# Mutating a minibinder against a CBS domain-containing protein

The target was a CBS domain-containing protein from Myxococcota.

Target sequence: MLPRMSAKLPTLAGTMTPFPYSIPPGATLHEARKTMQEHGIHHLPVQRGDAILGMVATEDLLAAEARGDDFGSTSVAQVYVSDPYVVDLHAPLVGVVREIGRRRIDSAVVTREGKLAGIVTTTDICEAFADFLQEVAQPPPPGGSAA

Starting minibinder: DEEDEDEYYEEYEEDYLEEIKGYDKIIKEARKKKSDGQSDAKELYRKWRERMKNKKRRRRRRRRRRRRR

Folding the sequences together gives this model.
């Protein structure tokens, strides 16, 4: 039995967090942590102009703290991951989800024409999947509900 | 079932392209304001997506009704 055909497969643009906050490599770890806390986010793409240099995540900040790094003077450039998984906005979501799992990573940077467009995280993917499952399980509406 | 699958993937591709066009439109609008625009673009895109979700929900309900006939 096929899944319900009326439920729409999620898209990358519909799953990602669009227009993400980013941070320059010269910013301090204090600034990175403050940005993450203020916006309730756990990943910050690292940019210099339009160039996407990497990603800093909460885990990187926790590791820096455990090492005793001074967050007021240590720069993001000293801790960011320089090889993020980057995909274009038009990329099929299934490929992105598969690569996130295969690489054992928890996010991808999404670009549009080479410029930062979004970030897609495992949290975003779980939310999109939950929404899809809910649509598949939705019973048909009673008669007279639509015009 | 083959006809239903073809319509499904055509609508999926349409939705995909609409979302990209919406993103492009919003970034263009944000640039015209000559400010950071990141917060404005997020809010504009969020509102656009809510309107598109309602459109897609209505299309899916009409498709389900037609299939029962």
């Amino acid at each position: 039995m096929l899944p319900r055909m009326s439920a729409k497969l999620p898209t990358l643009a519909g799953t990602m967090t669009p227009f993400p906050y980013s941070i320059p490599p010269g910013a301090t770890l204090h600034e990175a942590r403050k940005t993450m806390q203020e916006h309730g986010i756990h990943h910050l793409p690292v940019q210099r102009g339009d160039a996407i240099l990497g990603m800093v995540a909460t885990e990187d900040l926790l590791a820096a703290e455990a090492r005793g790094d001074d967050f007021g003077s240590t720069s993001v450039a000293q801790v960011y991951v320089s090889d993020p998984y980057v995909v274009d906005l038009h990329a099929p979501l299934v490929g992105v989800v598969r690569e996130i799992g295969r690489r054992r990573i928890d996010s991808a940077v999404v670009t549009r024409e080479g410029k930062l467009a979004g970030i897609v995280t495992t949290t975003d993917i779980c939310e999109a999947f939950a929404d899809f499952l809910q649509e598949v399980a939705q019973p048909p509406p009673p008669g007279g509900s639509a015009a | 079932d083959e006809e239903d699958e073809d319509e499904y993937y055509e609508e999926y591709e349409e939705d995909y392209l609409e979302e990209i066009k919406g993103y492009d439109k919003i970034i263009k609008e944000a640039r015209k304001k000559k400010s950071d625009g990141q917060s404005d673009a997020k809010e504009l895109y969020r509102k656009w997506r809510e309107r598109m979700k309602n459109k897609k929900r209505r299309r899916r309900r009409r498709r389900r009704r037609r299939r029962r006939r």

All structures and outcomes below were predicted by computer, and no binding was measured.

## 1. A41→R and R59→Q

With A41→R and R59→Q in its second helix, the binder ranked better than the starting design. A41 had rested against target F19. In a shifted pose, R41 kept that contact, reached target Y21 and hydrogen-bonded to the backbone of F19, as binder Q38 lost its own bond there. Q59 only grazed target K8. Arginine's reach plausibly helped, though the mutations were not separated. This design became the reference, the best so far and the basis for further mutations.

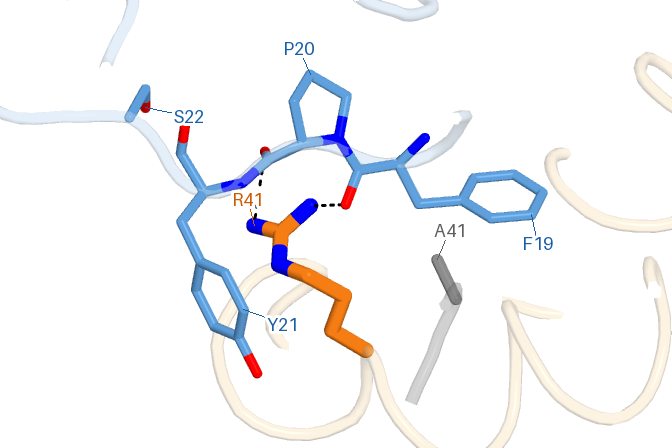
A41→R near target F19, P20, Y21 and S22, with the old binder laid onto the new pose, the old side chain gray, the new one orange and target residues blue. Only one of the repeated predictions is pictured each time, with dashes for its possible hydrogen bonds; the text goes by what most predictions agree on, which may be fewer bonds.

## 2. D15→N, G22→L, W48→F and R49→M

The predicted effect of D15→N, G22→L, W48→F and R49→M was positive, and all were carried forward. F48 kept the tryptophan's contacts with target P18 and F19 but gave up A13. M49 settled against target P18, a nonpolar ring suited to methionine, whereas R49 had made no lasting contact in the reference. N15 brushed target T11, and L22 stayed off the interface. No single mutation could be credited.

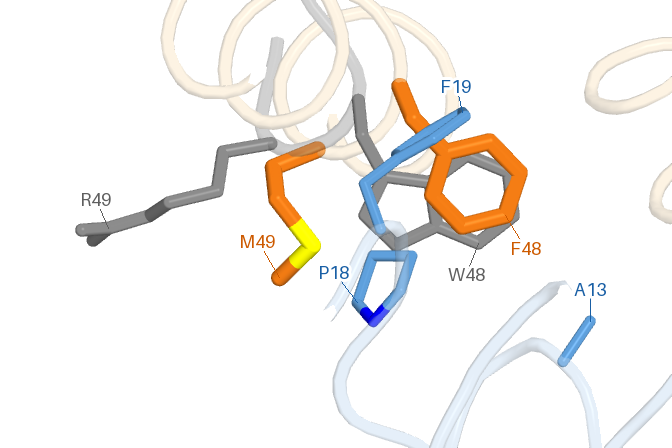
W48→F and R49→M beside target A13, P18 and F19.

## 3. K55→L and R63→A

The calculation favored K55→L with R63→A, making this design the reference. R63 had hydrogen-bonded to the backbone of target S6, but it also held a positive charge close to target K8. Alanine removed both interactions, and binder E19 gained a salt bridge with K8. Relief of repulsion may explain the gain, although position 55, which contacted the target in neither form, could also have contributed.

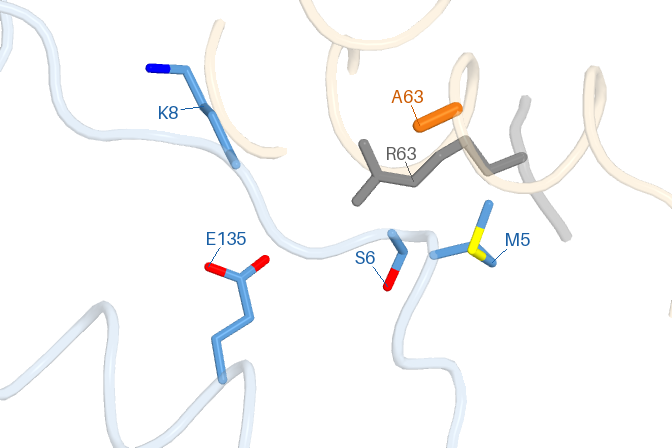
R63→A with target M5, S6, K8 and E135.

## 4. G37→I and L44→A

Combining G37→I with L44→A put the design far behind in the prediction, and the reference stood. I37 gained a contact with target F19, which A44 still touched, but binder E19 lost its salt bridge with target K8. G37 lay in the loop between the helices, where a branched residue may have hindered a turn that glycine allowed.

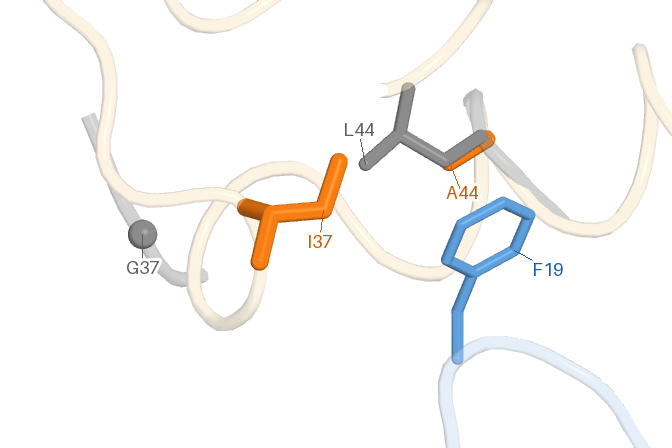
G37→I and L44→A around target F19.

## 5. Y16→T

Y16→T, in the first helix, ranked better and entered the reference. The tyrosine had touched target T11 and H90 and hydrogen-bonded to the backbone of A91. Threonine kept only the H90 contact. Meanwhile, binder E13 gained a hydrogen bond to target H90, and binder Y12 moved its bond from the backbone of target P10 to that of L93. The smaller side chain probably let its neighbors seat more comfortably.

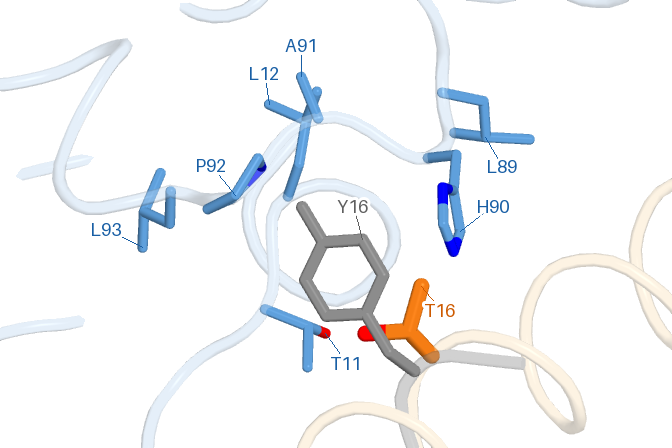
Y16→T among target T11, L12 and L89 through L93.

## 6. S39→D and L44→A

S39→D together with L44→A left the ranking essentially unchanged, so neither was kept. Position 39 made no lasting target contact as serine or aspartate, giving the new charge no evident partner. Alanine at 44 still met target F19, as leucine had.

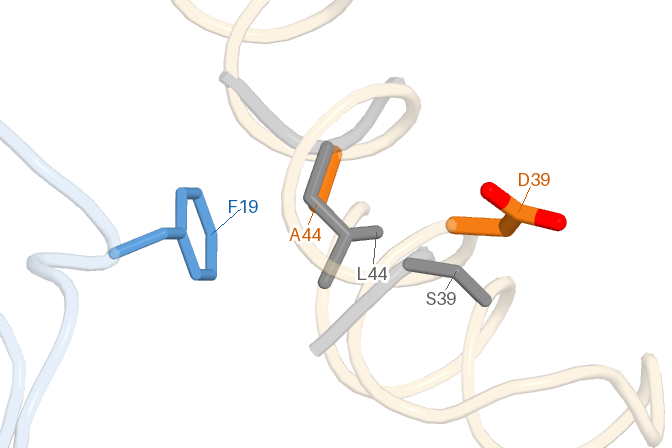
S39→D and L44→A, shown with target F19.

## 7. E2→L and D4→E

The predicted effect of E2→L and D4→E was neutral, and the reference was retained. Both lay at the start of the first helix, where neither original residue engaged the target. L2 stayed clear too, and the longer E4 only skimmed target R4, without forming a salt bridge.

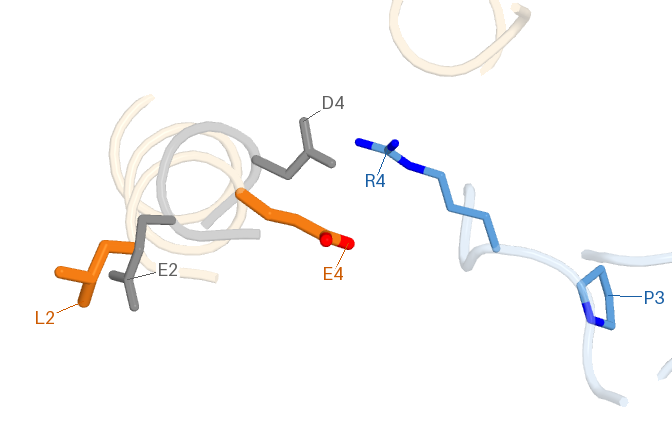
E2→L and D4→E near target P3 and R4.

## 8. L44→A

On its own, L44→A came out level with the reference and was not adopted. Alanine preserved the contact with target F19, so leucine's extra bulk appeared dispensable. This pointed to G37→I as the likelier problem in design 4, although that design had been built on an earlier reference.

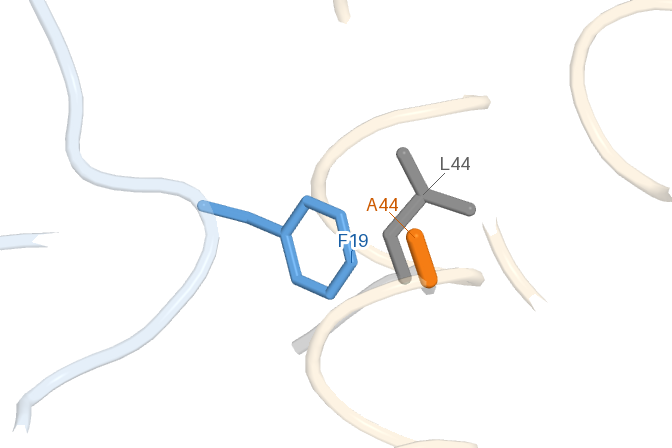
L44→A next to target F19.

## 9. E19→D, D24→L, M52→I and R67→K

The calculation strongly disfavored E19→D, D24→L, M52→I and R67→K as a set, and all were discarded. No reliable binding pose emerged. In the reference, E19 and D24 formed salt bridges with target K8 and R112, respectively, M52 lay against target A13 and G14, and R67 bonded to the backbone of target M5. Leucine could not pair with R112, and aspartate had less reach than glutamate, but the cause could not be isolated.

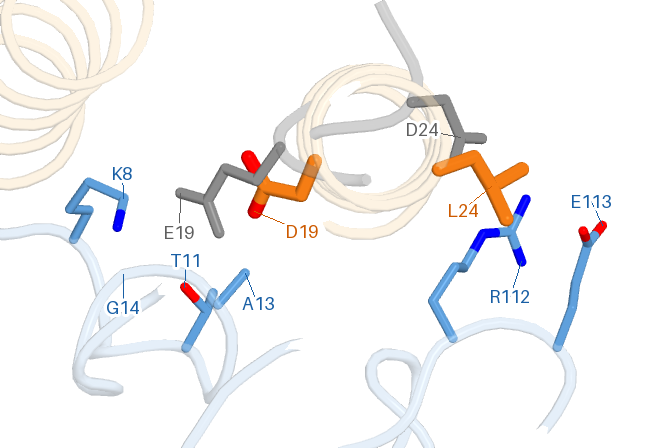
E19→D and D24→L laid onto the reference pose, near target K8, T11, R112 and E113.

## 10. Y12→L and F48→R

A design carrying Y12→L and F48→R ranked far worse and was dropped. Y12 had spanned target L9, T11 and P92 and hydrogen-bonded to the backbone of L93. Leucine, lacking the ring and hydroxyl, kept only L9. R48 lost the phenylalanine's hold on target P18 and F19, the binder moved, and its M49 and M52 also lost their contacts. Removing an aromatic side chain from each helix probably loosened both.

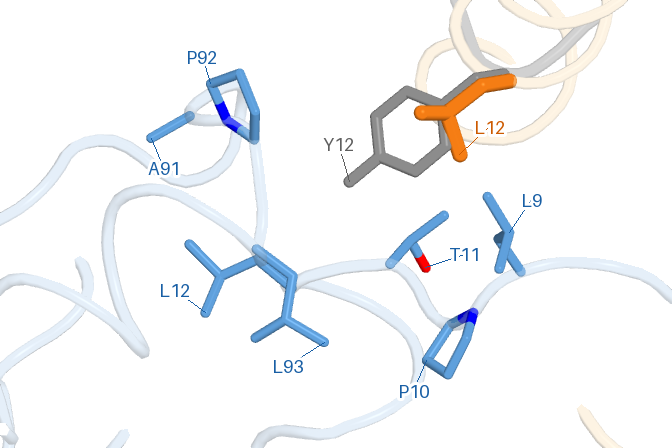
Y12→L with target L9 through L12 and A91 through L93.

## 11. K56→L

K56→L was neither favored nor disfavored, and lysine stayed. K56 had touched target G14 and hydrogen-bonded to its backbone. Leucine could not make that bond and leaned against target K8 instead, apparently a fair exchange.

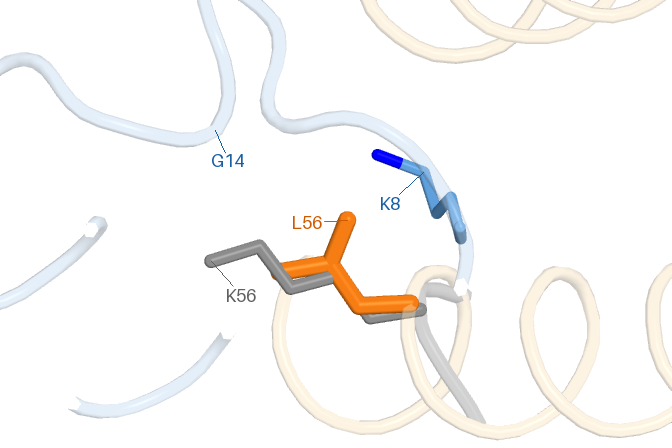
K56→L with target K8 and G14.

## 12. E19→S

The prediction placed E19→S about even with the reference, which was kept. Glutamate had formed a salt bridge with target K8 and a hydrogen bond to T11, whereas the short serine made only glancing contact with T11 and A13. New contacts from binder K56 and R67 may have compensated. Losing the E19 interactions therefore seemed insufficient to explain design 9.

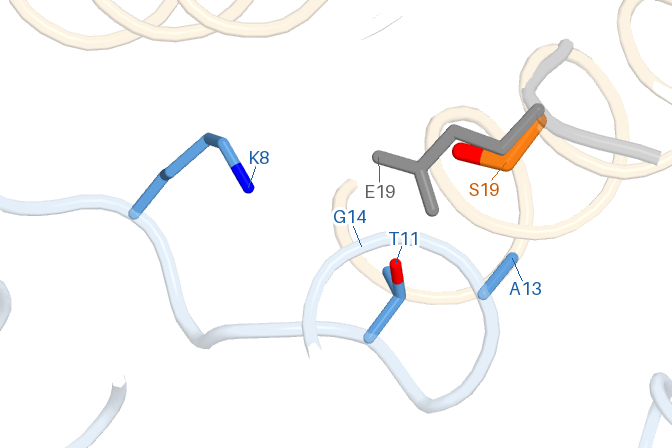
E19→S near target K8, T11, A13 and G14.

## 13. E13→M

E13→M had no clear predicted effect and was not carried forward. Methionine gave up the glutamate's hydrogen bond to target H90 and found no other partner. Binder T16 also lost touch with H90, and binder Y12 with target L9. The E13 bond thus looked optional, despite having appeared with the improvement in design 5.

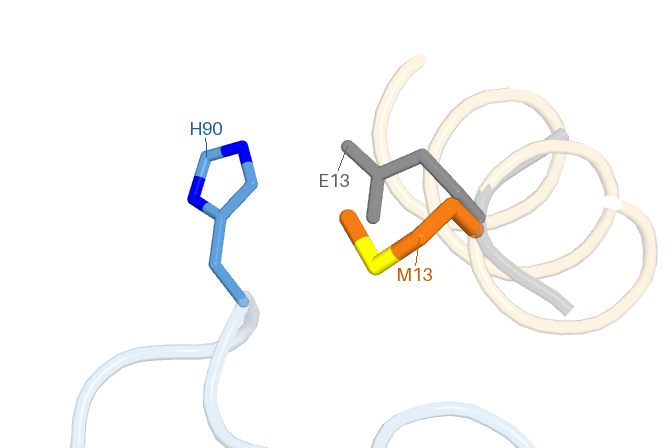
E13→M beside target H90.

## 14. E13→P

E13→P came out behind in the prediction and was rejected. Like methionine, proline lost target H90, so that loss was an unlikely explanation. This time, however, binder Y12 lost target T11 and its bond to the L93 backbone as well as L9. Proline lacks the amide hydrogen that a helix needs, and it probably distorted the backbone next to this tyrosine.

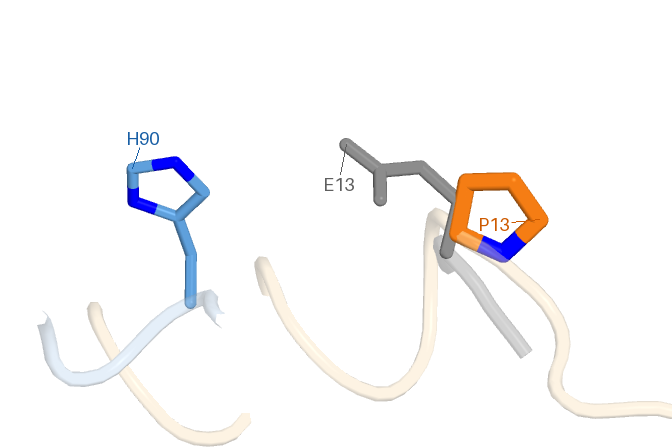
E13→P beside target H90.

## 15. R41→I and K42→L

The predicted effect of R41→I with K42→L was strongly negative, leaving the reference in place. The complex could not be modelled with confidence. R41 had lain against target Y21 and hydrogen-bonded to the backbone of P20, a bond that isoleucine's side chain could not supply. K42 had only brushed target Y21 and H39. That made position 41 the likelier cause, though neither mutation was tested alone.

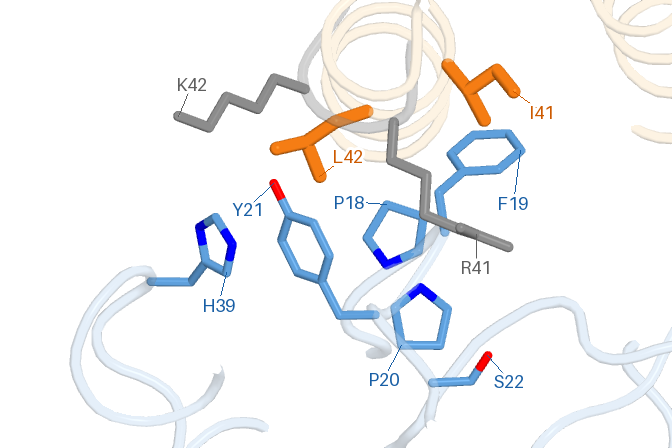
R41→I and K42→L laid onto the reference pose, near target P18 through S22 and H39.

## 16. Y8→I

With Y8→I, the design ranked about the same, and tyrosine was retained. Y8 had touched target L2 and P3 and hydrogen-bonded to the backbone of P3 and M5, while isoleucine merely grazed L9. These contacts with the target's N-terminal loop apparently counted for little, perhaps because chain ends tend to be mobile.

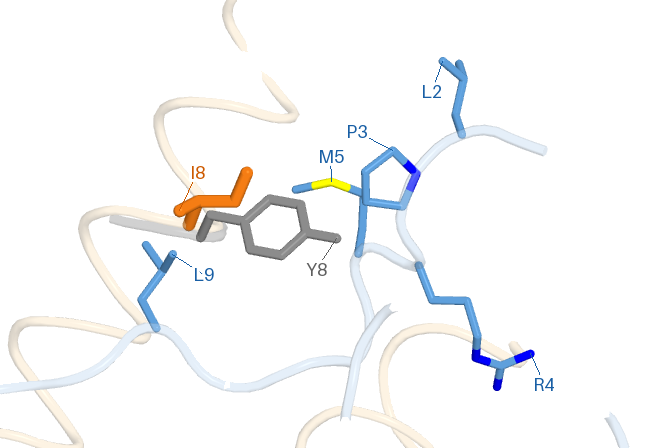
Y8→I with target L2 through M5 and L9.

## 17. Y45→R and M52→Q

Y45→R and M52→Q came out neither ahead nor behind, so the reference held. R45 kept the tyrosine's contact with target P18, reached F19 and hydrogen-bonded to the backbone of both. Q52 traded methionine's contacts with target A13 and G14 for a bond to the A13 backbone, and binder E19 lost its salt bridge. The new hydrogen bonds may only have repaid the cost of taking polar groups out of water.

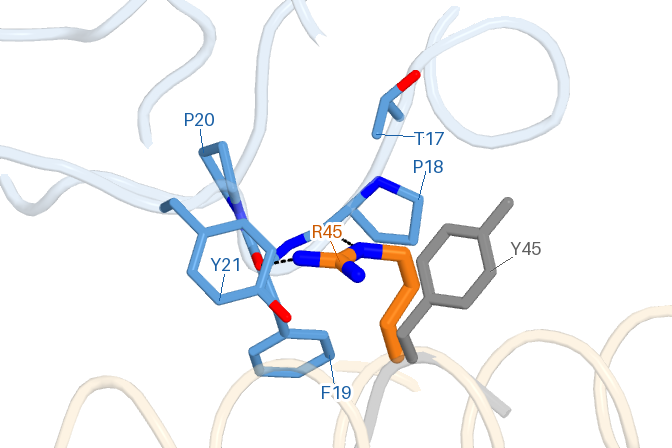
Y45→R along target T17 through Y21.

## 18. N15→M and F48→N

The pair N15→M and F48→N ranked far worse, gave no dependable pose and was set aside. N15 had rested on target K8, and F48 on target P18 and F19. A small, polar asparagine would cover those rings poorly. As in design 10, a large drop accompanied the loss of the aromatic residue at 48, but again a second mutation clouded the attribution.

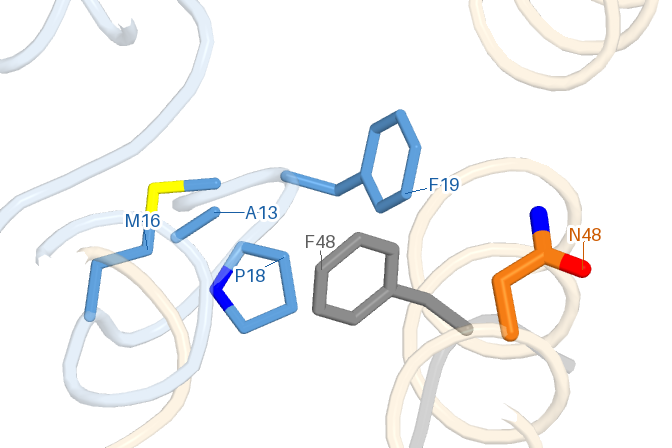
F48→N laid onto the reference pose, near target A13, M16, P18 and F19.

## 19. E13→L and F48→W

The calculation showed no preference between the reference and a design with E13→L and F48→W, and neither mutation was adopted. L13 lost target H90, as methionine had. W48 covered target P18 and F19 and extended to A13 and M16, while binder M49 lost target P18 and binder M52 lost A13. The larger ring seemed to take over its neighbors' contacts without a net gain.

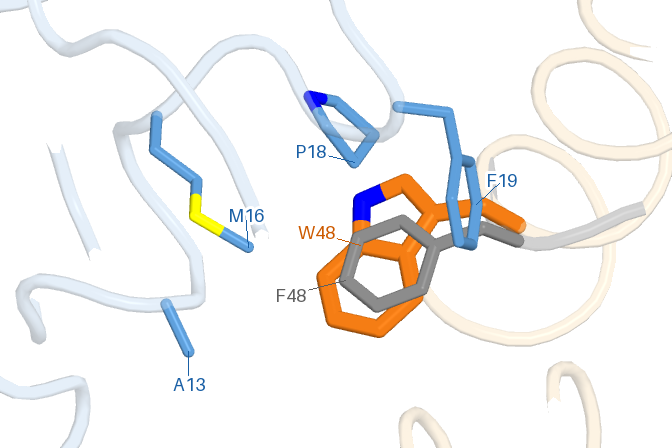
F48→W against target A13, M16, P18 and F19.

## The final design and what the target prefers

Design 5 was the best overall. It ranked far better than the start and had a confidently predicted interface, carrying D15→N, Y16→T, G22→L, A41→R, W48→F, R49→M, K55→L, R59→Q and R63→A.

Final sequence: DEEDEDEYYEEYEENTLEEIKLYDKIIKEARKKKSDGQSDRKELYRKFMERMKNLKRRQRRRARRRRRR

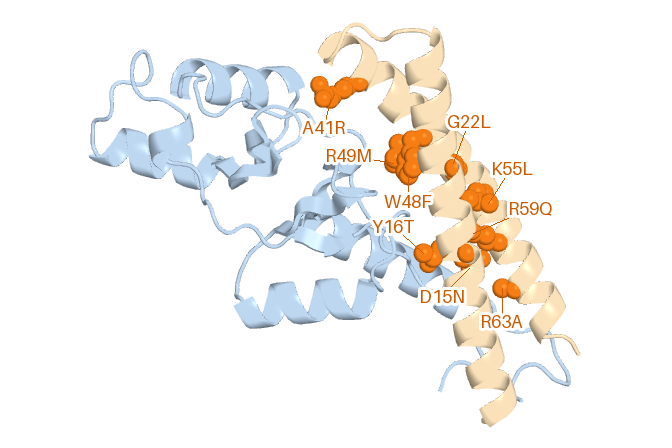
The final complex, with the target pale blue, the binder pale orange and the side chains that differ from the start as orange spheres.

The predictions favored a largely nonpolar cover over target P18 and F19, supplied by binder Y23, I26, I27, L44, Y45, F48 and M49. Position 48 appeared to need an aromatic ring, either phenylalanine or tryptophan, while 44 tolerated alanine. On either side, the better designs kept R41 bonded to the target backbone beside Y21, D24 paired with target R112, and Y12 reaching toward target L93. Those preferences were inferred from combined mutations. The clearest single gain came from threonine in place of tyrosine at binder position 16, next to target H90. Binder positions 8, 13, 19 and 56 could each lose hydrogen bonds at little predicted cost.

The predictions argued against proline at binder position 13 and, less directly, against isoleucine at loop position 37, arginine or asparagine at 48, nonpolar replacements for R41 or D24, and a positive charge at 63 beside target K8.